# Nanobody mutations at the interface with a DUF1902 protein

The target was a DUF1902 domain-containing protein from Campylobacterales.

Target sequence: MPAIFTANVEESDNDTWVIRLTDTEDTRQVICKDMDDFSKQLALMSEDYGSDIEVQWSKDDDVTDEHFYELHQQMAKIKEDLDLDD

Starting nanobody, numbered sequentially along the chain: QVQLVETGGGLVQPGGSLRLSCTASGFTYWFDDENWVRQAPGKGLEWLSLIAVFDGEKSYADSVKGRFTISRDNAKNTLYLQMNSLQPDDTAVYFCARSFWGTPPDNLEEFDHWGQGTQVTVSS

Backbone model:
């Protein structure tokens, strides 16, 4: 059974967006400003769980199309970087 | 380093039902849609259904629409395919697979992670 995290994409102040990362085991939560920050925070939060991790994504209904596109581009870059490291 | 494992296949009579399960393990923080795909004997791969990563929106191939239902139990991290009204031409190996968010559902060569498959046989 993997350690399960949730990641919710939210609109934020000043026409920005954030990711709310939550560890469902102990309810620890951090706000990540972009995908690079998300990746760093997830690594820190999951460091005691080993390699069996699952992130369950969601987004708020009011996330704009522009912000969702930005998120998609950042996700694609992270996926490419991780595939090279694997 | 995702590993997907399908279970729940077997022999069923025409008109019968089965529920397939797919469990995931390994380190996954990809933004992947979850898919079911099948391969009938001597045929190519046929995409059946997906559930979208962000909003849980479900899509189905015309060949199974109304008979198959995709679902997910987040607490168990398990993907399901409920198959009803099964007919002999549903006989196939069934795979769960993950595709990066935004990949067209029938673009199977771009799917990154596949399970080993589970056999479903519909026969009298």
């Amino acid at each position: 059974m993997p350690a399960i995290f949730t990641a919710n994409v939210e609109e934020s102040d000043n026409d920005t967006w954030v990711i709310r990362l939550t560890d469902t085991e102990d309810t620890r939560q951090v706000i990540c400003k972009d995908m690079d920050d998300f990746s760093k925070q997830l690594a820190l939060m999951s460091e005691d769980y080993g390699s069996d991790i699952e992130v369950q994504w969601s987004k708020d209904d009011d996330v704009t199309d522009e912000h969702f596109y930005e998120l998609h581009q950042q996700m694609a870059k992270i996926k490419e970087d991780l595939d090279l490291d694997d | 380093q995702v590993q997907l494992v399908e279970t729940g296949g077997g022999l069923v009579q025409p008109g019968g039902s089965l529920r397939l399960s797919c469990t995931a393990s390994g380190f996954t923080y990809w933004f992947d849609d979850e898919n079911w795909v099948r391969q009938a004997p001597g045929k190519g791969l046929e995409w059946l259904s997906l559930i979208a990563v962000f909003d849980g929106e479900k899509s189905y191939a015309d060949s199974v629409k109304g008979r198959f239902t995709i679902s997910r139990d987040n607490a168990k991290n398990t993907l399901y395919l409920q198959m009803n009204s099964l007919q002999p031409d549903d006989t196939a190996v069934y795979f769960c697979a993950r595709s990066f968010w935004g990949t067209p559902p029938d673009n199977l060569e771009e799917f990154d992670h596949w399970g080993q498959g589970t056999q479903v046989t519909v026969s009298s």

All structures and binding outcomes described here were computed, and none was measured.

## CDR2, CDR1 and the target strand

Round 1 introduced V53L in CDR2, which was predicted to impair binding severely. Binder V53 had only grazed target W57, and with leucine the nanobody could not be placed reliably. There may be little room here for a longer side chain.

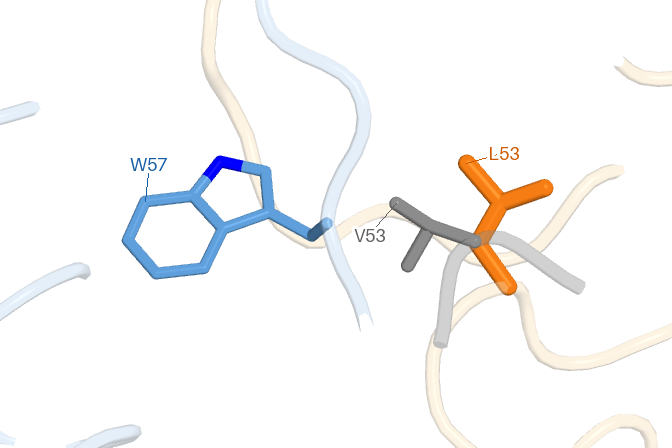
V53L beside target W57, with the old side chain in gray, the new one in orange and the target in blue. The close-ups each come from a single predicted structure, whose polar contacts are dashed; some don't hold up in repeat predictions, and the text doesn't count them.

In round 2, G26V/D32W/G102R came out far behind the starting design, with no dependable pose. The backbone of binder G26 had hydrogen-bonded to target D52, binder D32 had lightly touched target K79, and binder G102 had no stable contact. Added bulk or lost glycine flexibility could be responsible, but no mutation was isolated.

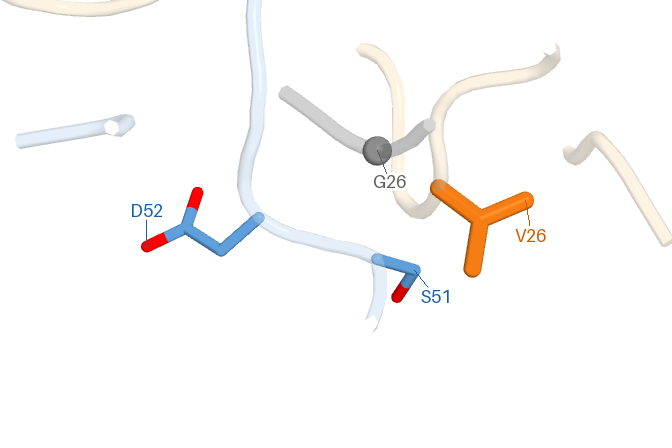
G26V with target S51 and D52.

Round 3 tested Y29D in CDR1, and the prediction was strongly unfavorable. Binder Y29 had rested against target L82, whereas the variant had no well-defined binding mode. A short, charged side chain probably suits this hydrophobic surface poorly.

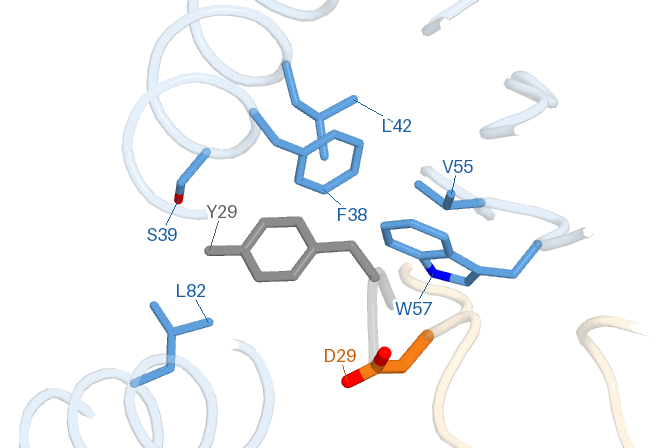
Y29D laid onto the earlier design's pose, with target F38, S39, L42, V55, W57 and L82.

F27G, in round 4, was predicted to be harmless but no better, and was not kept. Binder F27 had only brushed target S51, and glycine made no lasting contact. Binder Y29 and F31 lost their packing against target L82 and M35, respectively, at no evident net cost.

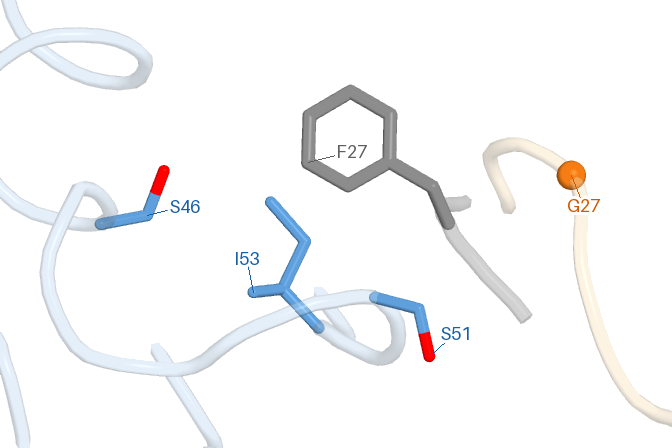
F27G with target S46, S51 and I53.

Round 5 tested W30G, which came out far ahead in the prediction and became the best design so far. Binder W30 had made only marginal contact with target W57, and glycine likewise just skimmed target V55 and W57. The gains lay nearby in CDR1, where F27 now packed against target L42, T28 against target E54, and Y29 against target F38. Removing the bulky indole probably let the loop settle closer to the target.

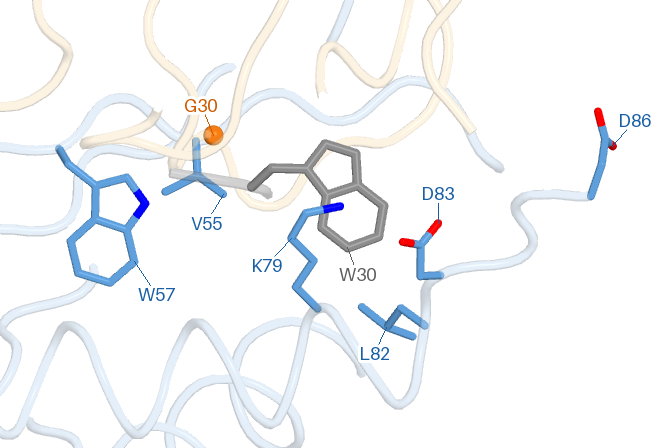
W30G with target V55, W57, K79, L82, D83 and D86.

## CDR3 and the helix around target H72

In round 6, S99A/W101S/E110A was predicted to improve binding, and it joined W30G in the best design so far. Binder W101 had lain against target F68, H72 and M75. Serine gave up that packing, kept the backbone hydrogen bond to target H72 and added one through its side chain. Binder positions 99 and 110 had no stable target contact before or after. Elsewhere, binder F31 gained target W57 and binder F54 lost target S58. The new hydrogen bond may have helped, but the three mutations were not separated.

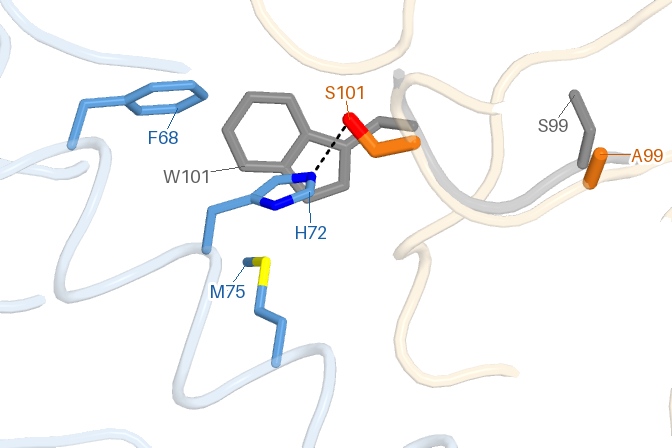
W101S and S99A with target F68, H72 and M75.

F100Y, in round 7, came out behind this design in the prediction. Binder F100 had packed against target H72, M75, A76 and K79, and tyrosine kept all but H72. Binder S101 now leaned on that histidine but lost its backbone hydrogen bond to it. Accommodating the added hydroxyl may have shifted CDR3 along the helix.

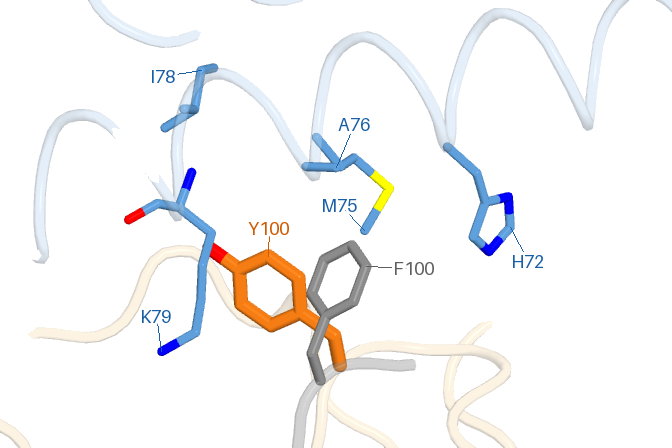
F100Y with target H72, M75, A76, I78 and K79.

## Contacts across the three loops

Round 8 combined G26N/Y29S/F31W and was predicted to be very harmful, leaving no reliable pose. In the best design so far, binder G26 made backbone hydrogen bonds to target D52 and I53. Binder Y29 sat among target F38, S39, L42, I78 and L82, hydrogen-bonding to S39, while binder F31 lay against target M35, W57, M75 and I78. Serine presumably could not fill the tyrosine's space, though either other mutation may also have interfered.

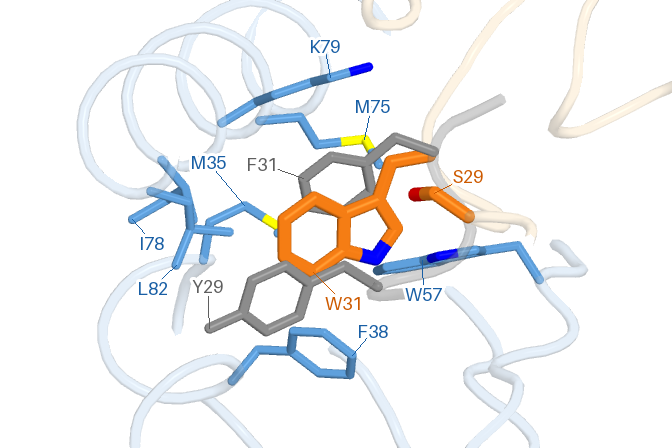
F31W and Y29S with target M35, F38, W57, M75, I78, K79 and L82.

The prediction put F27I/F100S/S101N far behind in round 9. Binder I27 kept target I53 but lost target L42 and the backbone bond to target S51. Binder S100 replaced broad packing on the helix with a hydrogen bond to target K79, and binder N101 still hydrogen-bonded to target H72. Binder Y29 lost target F38 and S39. The lost hydrophobic packing plausibly outweighed new contacts made by binder T28 and F31.

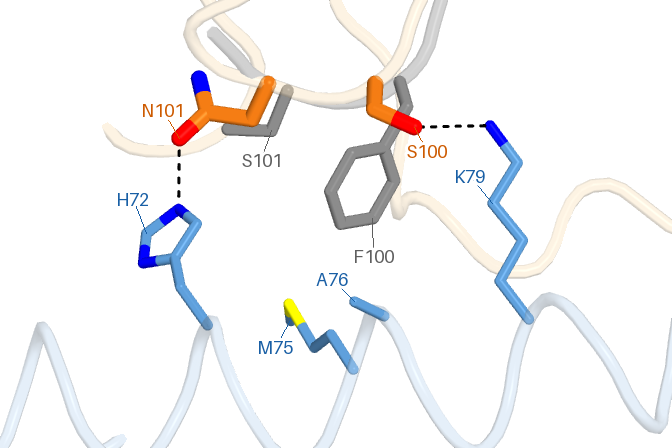
F100S and S101N with target H72, M75, A76 and K79.

In round 10, F54L/R98N/F100L was predicted to impair binding greatly, and no trustworthy complex emerged. Binder F54 had nestled among target W57, F68, L71 and M75, and binder R98 had formed a salt bridge with target E54. Asparagine lacks that charge, and leucines may cover the hydrophobic patches less fully than the two rings did. The separate costs remained unknown.

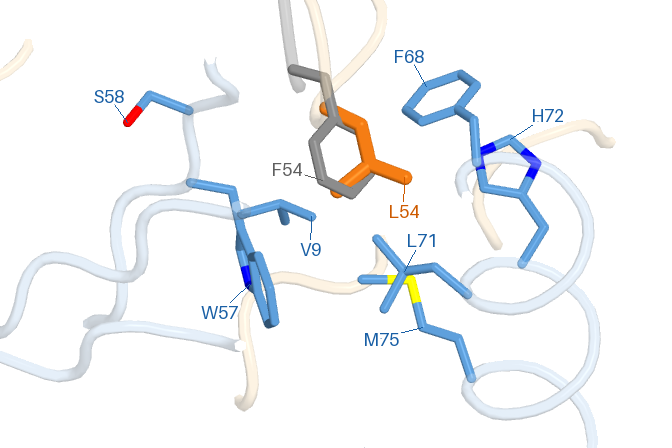
F54L with target V9, W57, S58, F68, L71, H72 and M75.

S101V came out about level in the prediction for round 11, so serine stayed. Valine preserved the backbone hydrogen bond to target H72 without the side-chain one, suggesting that the hydroxyl was dispensable. Binder F54 gained target S58 and K59, while binder F31 lost target W57 and framework R72 lost its salt bridge to target E54.

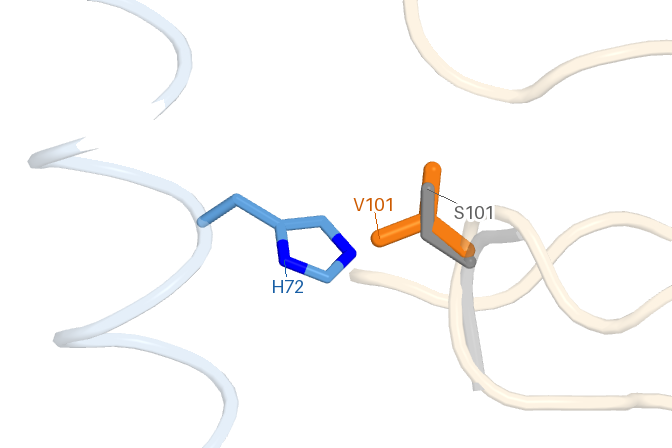
S101V with target H72.

Round 12 tested F27L/R98S/F100I, which fell far behind in the prediction. Binder L27 retained only target I53, binder S98 lost the salt bridge to target E54, and binder I100 reached only target M75 and A76. Backbone hydrogen bonds from binder positions 26 to 28 to target S51, D52 and I53 also disappeared. A new salt bridge between binder D32 and target K79 was among gains that apparently could not compensate.

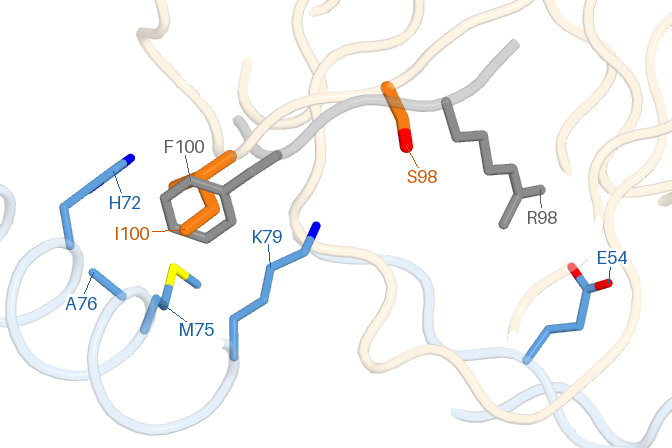
F100I and R98S with target E54, H72, M75, A76 and K79.

T28M/F54S/F100W, in round 13, was predicted to be highly harmful and left the pose uncertain. Binder T28 had paired its backbone with target I53 and packed against target E54. Serine at binder position 54 removed a ring from a hydrophobic site, and tryptophan may have been too large at position 100, but neither explanation was tested alone.

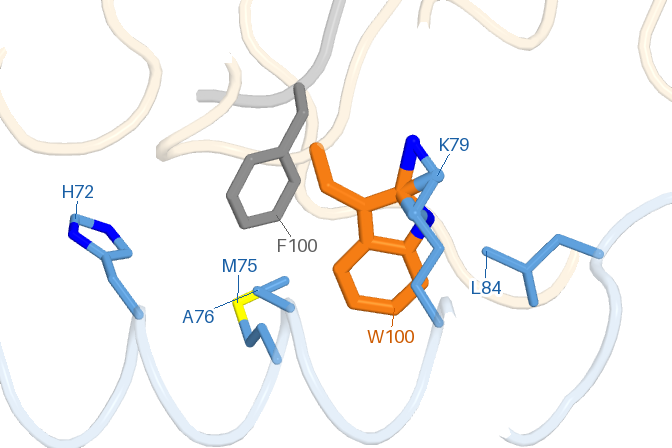
F100W with target H72, M75, A76, K79 and L84.

## Binder position 101 and the middle of CDR1

Round 14 introduced S101P, which was predicted to impair binding. Proline kept the backbone hydrogen bond to target H72 and lost the side-chain one. Valine had done the same without penalty, so the contacts did not explain the result. Proline's restricted backbone may have strained the loop.

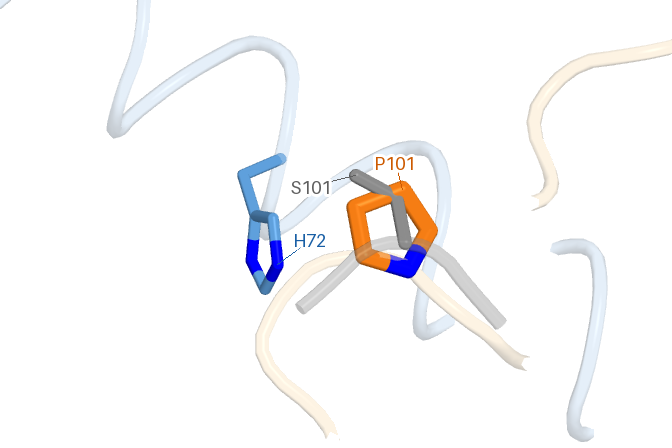
S101P with target H72.

In round 15, Y29F/G30F/S101W came out far behind in the prediction. Binder F29 lost target F38 and L42, along with the hydrogen bonds to target S39 and W57. Binder F30 packed against target I53, E54 and V55, and binder W101 regained its earlier helix contacts, but binder G26 and T28 lost their backbone pairing with target I53. Bulk at position 30 may have displaced CDR1, which would be consistent with round 5.

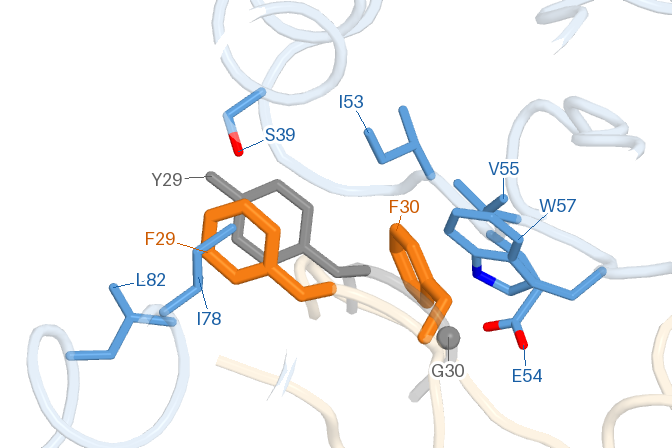
Y29F and G30F with target S39, I53, E54, V55, W57, I78 and L82.

Y29K, in round 16, was predicted to be harmful. Lysine kept the contact with target F38 and the hydrogen bonds to target S39 and W57, but lost packing against target S39, L42, I78 and L82. Its slender chain apparently reproduced the tyrosine's polar contacts without filling the space of the ring.

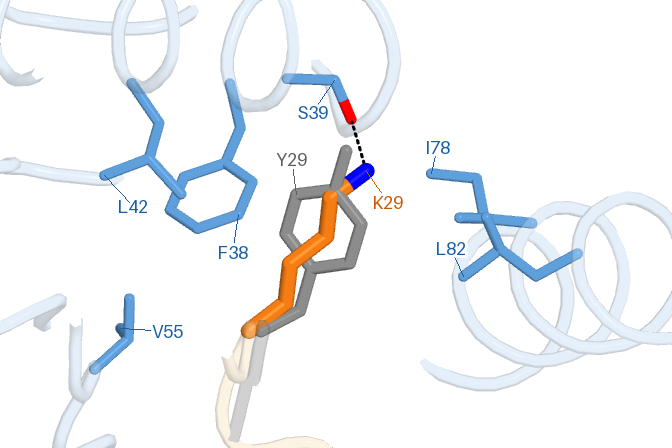
Y29K with target F38, S39, L42, V55, I78 and L82.

## The whole interface

The best design overall came from round 6 and carried W30G/S99A/W101S/E110A. It was predicted to bind far better than the starting nanobody, with a confidently modelled interface.

Final sequence: QVQLVETGGGLVQPGGSLRLSCTASGFTYGFDDENWVRQAPGKGLEWLSLIAVFDGEKSYADSVKGRFTISRDNAKNTLYLQMNSLQPDDTAVYFCARAFSGTPPDNLEAFDHWGQGTQVTVSS

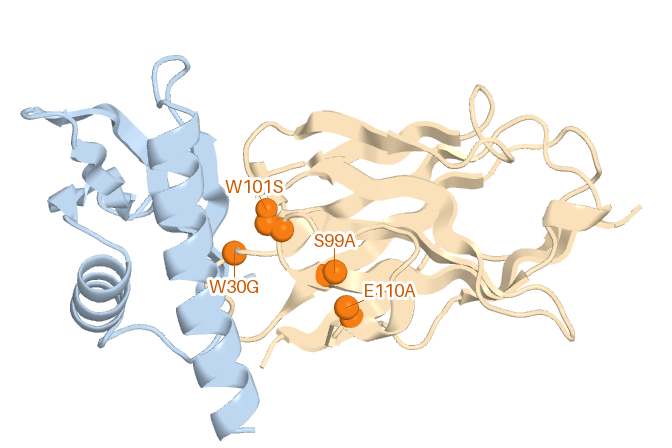
The final complex, with the target in pale blue, the binder in pale orange and the side chains that differ from the start as orange spheres.

The predictions favored a binder whose positions 26 to 28 hydrogen-bond through the backbone to target S51, D52 and I53, with glycine at position 30 apparently letting CDR1 lie close. Aromatic side chains carried the hydrophobic interface: binder Y29 between the target helices bearing F38 and L82, binder F31 and F54 around target W57 and M75, and binder F100 along target H72 to K79. Serine or valine suited binder position 101, whose backbone bonded to target H72. Salt bridges linked binder R72 and R98 to target E54, and binder D112 to target K79, although none of these residues was mutated alone.

The predictions argued against bulk at binder position 30, a charged residue at 29, leucine at 53, tyrosine at 100 and proline at 101. Every combination that replaced binder F54 or F100 also fared much worse, so the modelled results favored keeping both phenylalanines.